Q: The target is 2-dehydro-3-deoxy-6-phosphogalactonate aldolase from Pseudomonadota: MTPDEALAHVGAVIDAGFDAVEIPLNSPQWEKSIPAIVDAYGDKALIGAGTVLKPEQVDTLARMGCQLIVTPNIHSEVIRRAVGYGMTVCPGCATATEAFTAIDAGAQALKIFPSSAFGPQYIKALKAVLPQDIPVFAVGGVTPENLAQWIDAGCAGAGLGSDLYRAGQ

The starting nanobody, numbered sequentially like the target, is: EVQLVESGGGVVQPGGSLRLSCAASGFILSVREMSWVRQAPGKGPEWVSRINPMFDITYYADSVKGRFTISRDNSKNTLYLQMNSLRPEDTALYYCARWHVFREPDLSSSQGTLVTVSS

A: All structures and binding outcomes here are computed, not measured.

Q: Is swapping the binder's phenylalanine 27 to tyrosine an upgrade for binding?

A: No, it's a predicted downgrade. Phe27 rests against the target's Asp43, while the tyrosine candidate has no reliable placement on the target. Tyrosine adds only a hydroxyl, and the contacts don't explain why that matters. The start remains the working design.

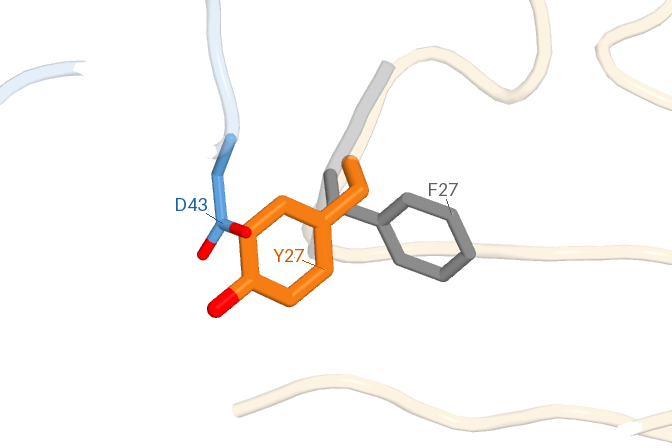
Phenylalanine 27 to tyrosine is overlaid on the earlier pose beside Asp43, with the old side chain gray, the new one orange and the target blue. These views use one predicted model apiece and draw its polar contacts as dashes; some don't hold up in repeat predictions, and the text doesn't count them.

Q: What does valine 31 to glutamate do to binding?

A: It weakens predicted binding. Val31 lies against the target's Asp43, Lys44 and Ala45, and with glutamate no convincing complex emerges. A longer, negatively charged side chain may fit poorly so near Asp43.

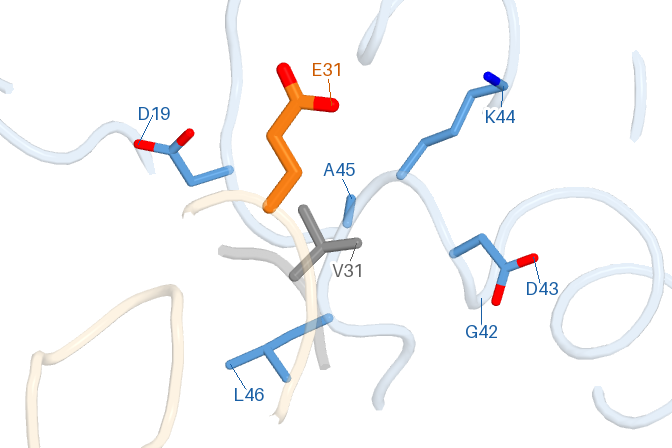
Valine 31 to glutamate is shown with target Asp43, Lys44, Ala45 and Leu46.

Q: Do proline 53 to tyrosine and isoleucine 57 to valine together strengthen or weaken the complex?

A: They weaken it in the prediction. Pro53 touches the target's Leu46 and Ile57 its Gln108, but this candidate's position is uncertain. A large ring might crowd the space proline occupies, though either swap could be responsible.

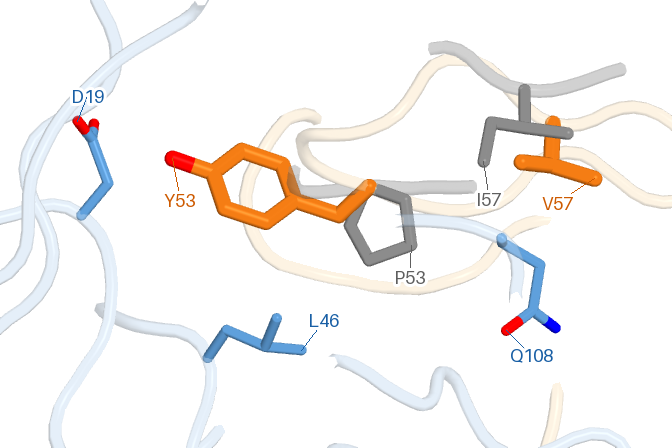
Proline 53 to tyrosine and isoleucine 57 to valine appear with target Asp19, Leu46 and Gln108.

Q: Is proline 53 to leucine, alone, an upgrade over the working design?

A: No, it's a computed downgrade. Leucine could in principle make hydrophobic contact with the target's Leu46, yet the binder finds no dependable fit. Proline's compact shape or its restraint on the loop may matter more than hydrophobicity.

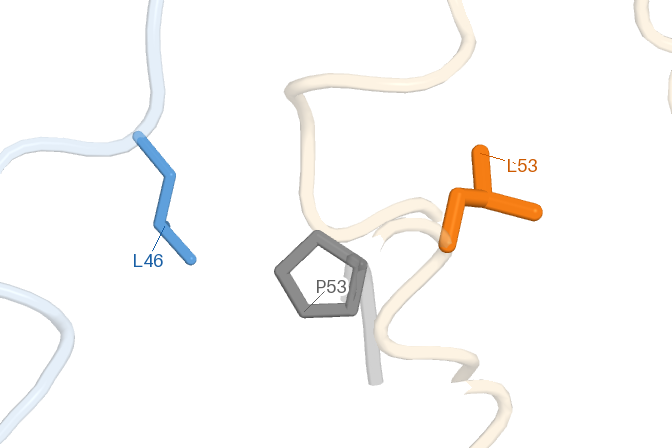
Proline 53 to leucine is drawn beside target Leu46.

Q: What does valine 101 to threonine do to binding?

A: Nothing notable; predicted binding holds steady. Threonine, similar in shape to valine, keeps the contact with the target's Tyr85 and adds a hydrogen bond to its backbone. The binder's Met54 also gains contact with target Asp19. The new bond may only repay the cost of taking a hydroxyl out of water. The working design keeps valine.

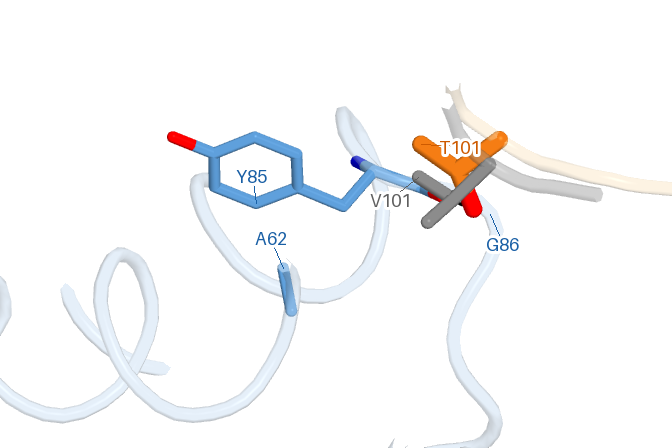
Valine 101 to threonine is shown with target Ala62, Tyr85 and Gly86.

Q: Do arginine 98 to tyrosine and tryptophan 99 to glutamine strengthen or weaken the complex?

A: They are predicted to weaken it. Arg98 forms a salt bridge with the target's Asp43, and Trp99 lies against its Gly86. The pair removes both a positive charge and a broad ring, and without a trustworthy structure or separate swaps, neither loss can be singled out.

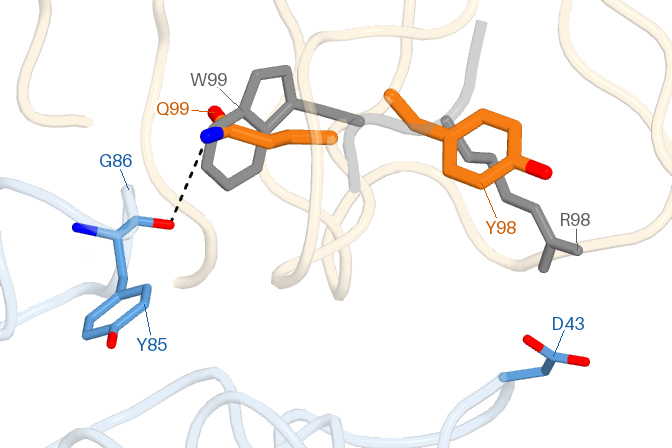
Arginine 98 to tyrosine and tryptophan 99 to glutamine appear with target Asp43, Tyr85 and Gly86.

Q: Is arginine 32 to tyrosine, with isoleucine 57 to glycine, an upgrade?

A: No, it's a downgrade in modelled binding. The binder's Arg32 also forms a salt bridge with target Asp43, which neutral tyrosine cannot do, and glycine removes the side chain touching target Gln108. The lost charge is a plausible cause, but the swaps come together and the new contacts are uncertain.

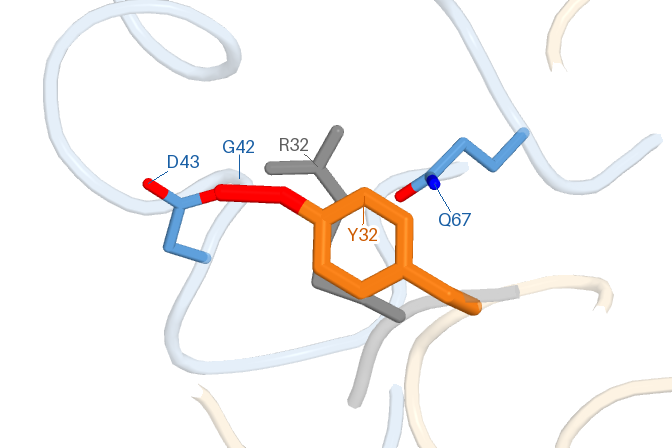
Arginine 32 to tyrosine is drawn with target Gly42, Asp43 and Gln67.

Q: What do isoleucine 28 to aspartate and glutamate 33 to tryptophan do to binding?

A: They weaken it, by the prediction. Ile28 makes a backbone-to-backbone hydrogen bond with the target's Asp43 and leans on its Lys44, while Glu33's backbone bonds to target Gln67. The candidate cannot be placed with confidence. An acid near Asp43 could be unfavorable, as could extra bulk at binder position 33.

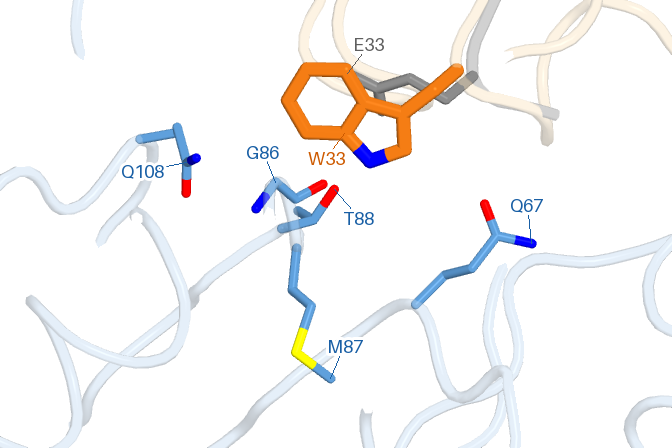
Glutamate 33 to tryptophan is shown among target Gln67, Gly86, Met87, Thr88 and Gln108.

Q: Does valine 31 to glutamine strengthen or weaken the complex?

A: It weakens the modelled complex. Valine's fit along target Asp43, Lys44 and Ala45 gives way to no clear arrangement. Since neutral glutamine loses out as glutamate does, charge alone is an unlikely explanation; the site seems to prefer something short and nonpolar.

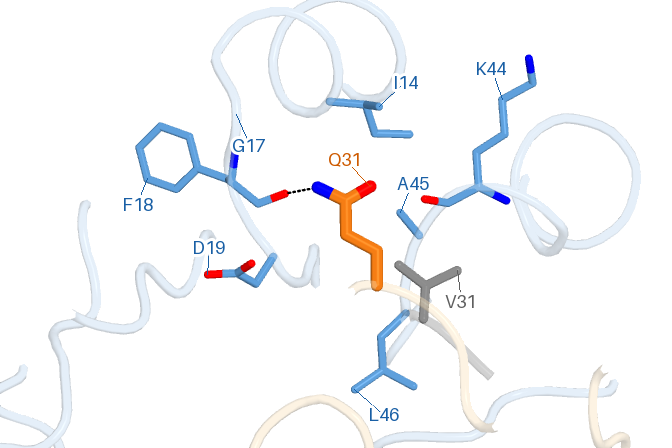
Valine 31 to glutamine appears near target Asp19, Lys44, Ala45 and Leu46.

Q: Is glutamate 33 to alanine an upgrade over the working design?

A: Yes, it's a large predicted upgrade. The hydrogen bond to the target's Gln67 survives, since it uses the binder's backbone. Nearby, the binder's Asn52 trades a hydrogen bond with target Thr88 for one with the backbone of target Gly86. The binder's Val31 gains contact with target Leu46, and its Met54 with target Leu68.

Glutamate's long, charged side chain probably gets in the way, and trimming it may let its neighbors settle against the target. Ala33 joins the working design.

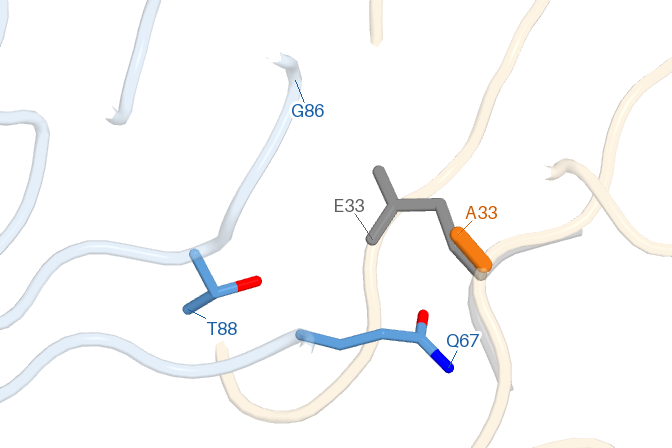
Glutamate 33 to alanine is shown with target Gln67, Gly86 and Thr88.

Q: What do isoleucine 57 to glycine and valine 101 to proline do to binding?

A: They strengthen predicted binding. Pro101 keeps valine's contact with the target's Tyr85, while Gly57 only grazes target Gln108, where isoleucine rests more fully. The backbone hydrogen bond to target Gln67 passes from the binder's Ala33 to its Val31, which loses touch with target Lys44. The binder's Asn52 now bonds to the backbone of target Val83 and simply lies against Gly86.

Proline may stiffen one loop, or glycine may let another adjust, but neither can take the credit alone. Both carry forward into the working design.

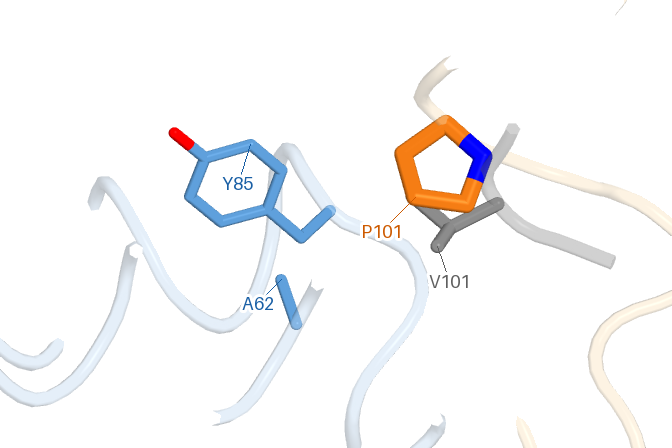
Valine 101 to proline is drawn beside target Ala62 and Tyr85.

Q: Does isoleucine 28 to threonine strengthen or weaken the complex?

A: It is expected to weaken it. The backbone bond to the target's Asp43 remains, but threonine loses isoleucine's contact with target Lys44. The binder's Val31 regains contact with that lysine, apparently without compensating. Lysine's long hydrocarbon stem probably suits the larger, nonpolar isoleucine.

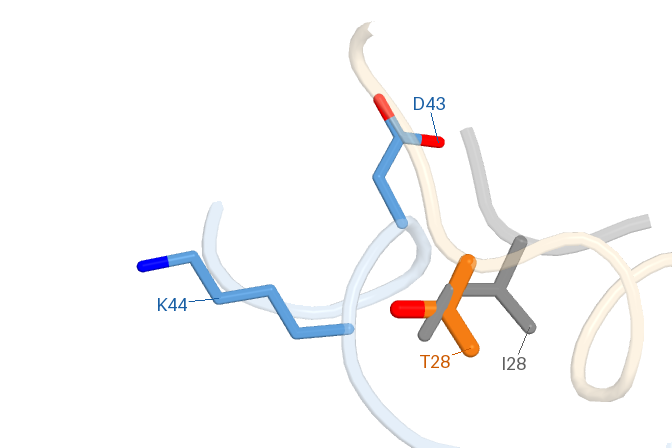
Isoleucine 28 to threonine appears with target Asp43 and Lys44.

Q: Is phenylalanine 55 to arginine an upgrade?

A: No, it's a steep downgrade in predicted binding. Phe55 nestles among the target's Thr88, Gln108, Ala109, Pro135 and Phe137. Arginine retains only Gln108 from that group and forms a salt bridge with target Asp133.

The whole binder shifts. Its Val2 reaches target Asp43, and its Val31 and Arg32 gain hydrogen bonds to target Thr88 and Gly42, respectively. Meanwhile, its Phe27 and Ile28 lose their hold on the target's Asp43 and Lys44 segment. The new polar contacts seem a poor trade for a ring seated in a largely nonpolar patch.

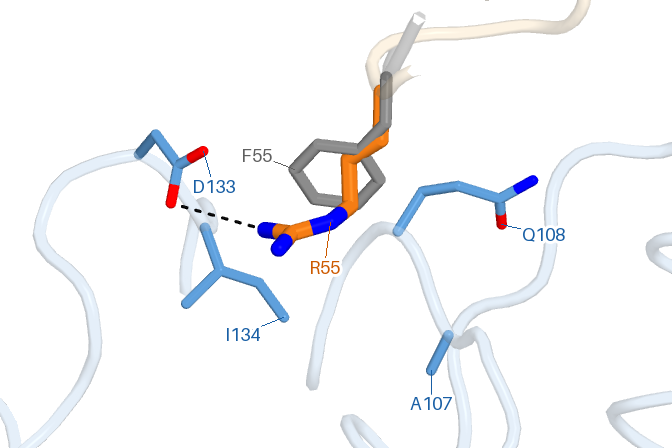
Phenylalanine 55 to arginine is shown near target Ala107, Gln108, Asp133 and Ile134, with the old binder overlaid on the new pose.

Q: What do arginine 50 to serine and phenylalanine 55 to glutamine do to binding?

A: They sharply weaken computed binding. Arg50 hydrogen-bonds to the backbone of the target's Val83, which serine is probably too short to reach, and glutamine replaces Phe55's ring with a polar amide. No credible bound arrangement results. This fits a need for the ring, though losing Arg50 may contribute too.

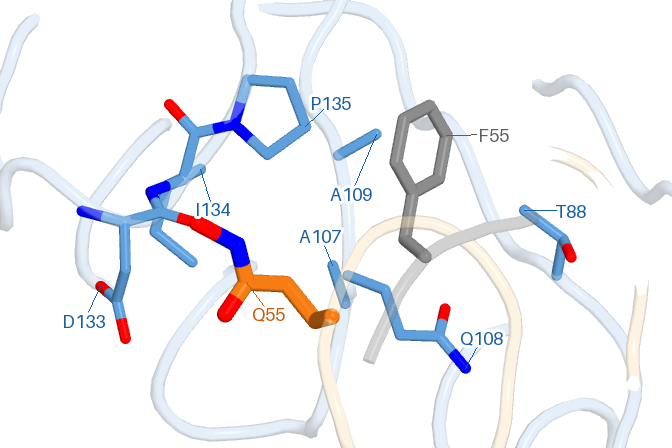
Phenylalanine 55 to glutamine is drawn with target Thr88, Gln108, Ala109 and Pro135.

Q: Do alanine 33 to valine and methionine 54 to aspartate strengthen or weaken the complex?

A: They greatly weaken the predicted complex. Ala33 sits against the target's Gly86, and Met54 against its Asp19, Leu46 and Arg166; where their replacements sit is unresolved. Aspartate could repel Asp19 and offer little to Leu46, despite the nearby arginine, while valine could crowd a tight spot.

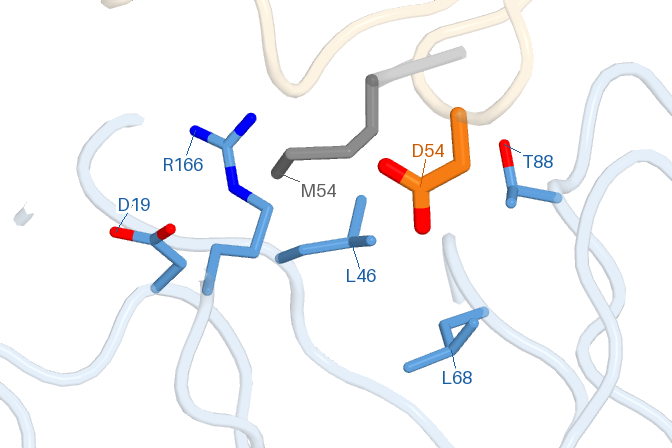
Methionine 54 to aspartate is overlaid on the earlier pose among target Asp19, Leu46, Leu68, Thr88 and Arg166.

Q: Is proline 53 to tryptophan an upgrade over the working design?

A: No, it's a major predicted downgrade. In the working design, Pro53 touches the target's Leu46 and Met87, and its backbone bonds to target Thr88. With tryptophan, the binder has no well-defined position. As with leucine and tyrosine, a larger residue may overfill the site or change the loop's shape.

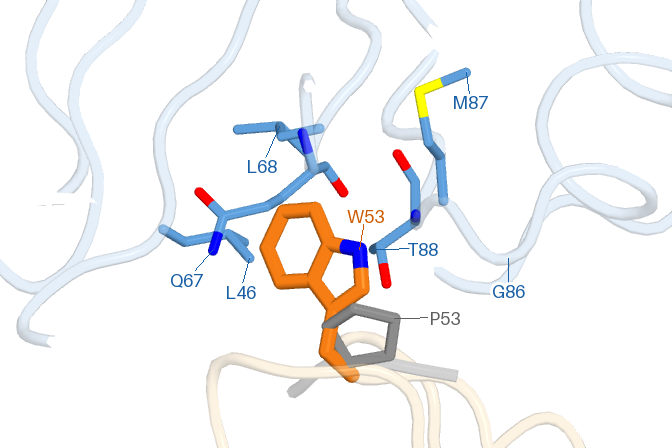
Proline 53 to tryptophan is overlaid on the earlier pose near target Leu46, Gln67, Met87 and Thr88.

Q: What do alanine 33 to arginine and proline 53 to asparagine do to binding?

A: They weaken modelled binding by a wide margin. Arg33 keeps the contact with the target's Gly86 and adds hydrogen bonds to its Gln67 and the backbone of its Tyr85 and Gly86. Asn53 still touches target Leu46 and bonds to Thr88, but no longer rests on Met87.

Elsewhere, the binder's Asn52 loses its bonds to the backbone of target Val83 and Met87, and its Phe55 leaves target Gln108. The added hydrogen bonds seem to come at the expense of the surrounding fit, though either swap could cause that.

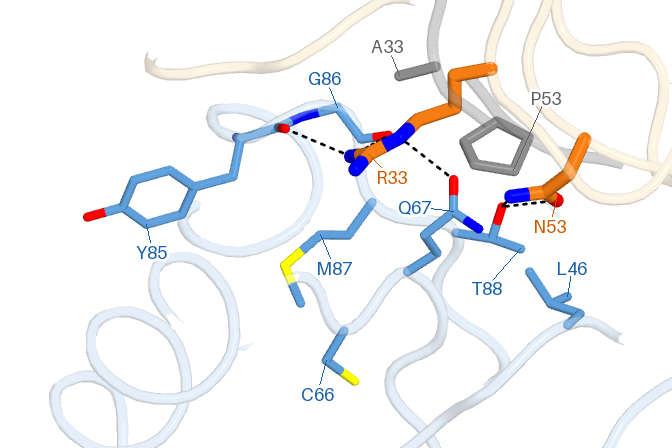
Alanine 33 to arginine and proline 53 to asparagine appear with target Leu46, Gln67, Tyr85, Gly86, Met87 and Thr88.

Q: Which candidate ranks best overall?

A: The one combining glutamate 33 to alanine, isoleucine 57 to glycine and valine 101 to proline. It is predicted to bind far better than the start, with moderate confidence in its interface.

Its sequence is: EVQLVESGGGVVQPGGSLRLSCAASGFILSVRAMSWVRQAPGKGPEWVSRINPMFDGTYYADSVKGRFTISRDNSKNTLYLQMNSLRPEDTALYYCARWHPFREPDLSSSQGTLVTVSS

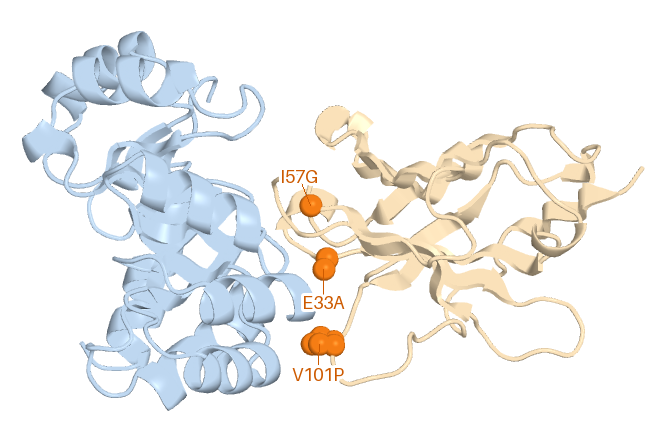
The whole final complex shows the target in pale blue and the binder in pale orange, with side chains that differ from the start as orange spheres.

Q: What does this target want from a binder?

A: The predictions favor a closely fitted, nonpolar run of binder residues: compact Pro53 against target Leu46 and Met87, flexible Met54 also against Leu46, and aromatic Phe55 by target Ala109, Pro135 and Phe137. Beside them, the binder's Arg50 and Asn52 supply hydrogen bonds to the target's backbone, and binder position 33 does best as a small alanine.

Around the target's Asp43, they favor positive charge from the binder's Arg32 and Arg98, although each is replaced only in a paired swap, along with nonpolar contact from its Phe27, Ile28 and Val31. The binder's Pro101 and Phe102 cover target Tyr85, with proline's benefit seen only alongside Gly57.

They argue against bulk at binder positions 33 and 53, a hydroxyl on the ring at 27, and polar or charged replacements at 28, 31, 55 and possibly 54. They also disfavor extra hydrogen bonds or salt bridges that come at the cost of the surrounding fit.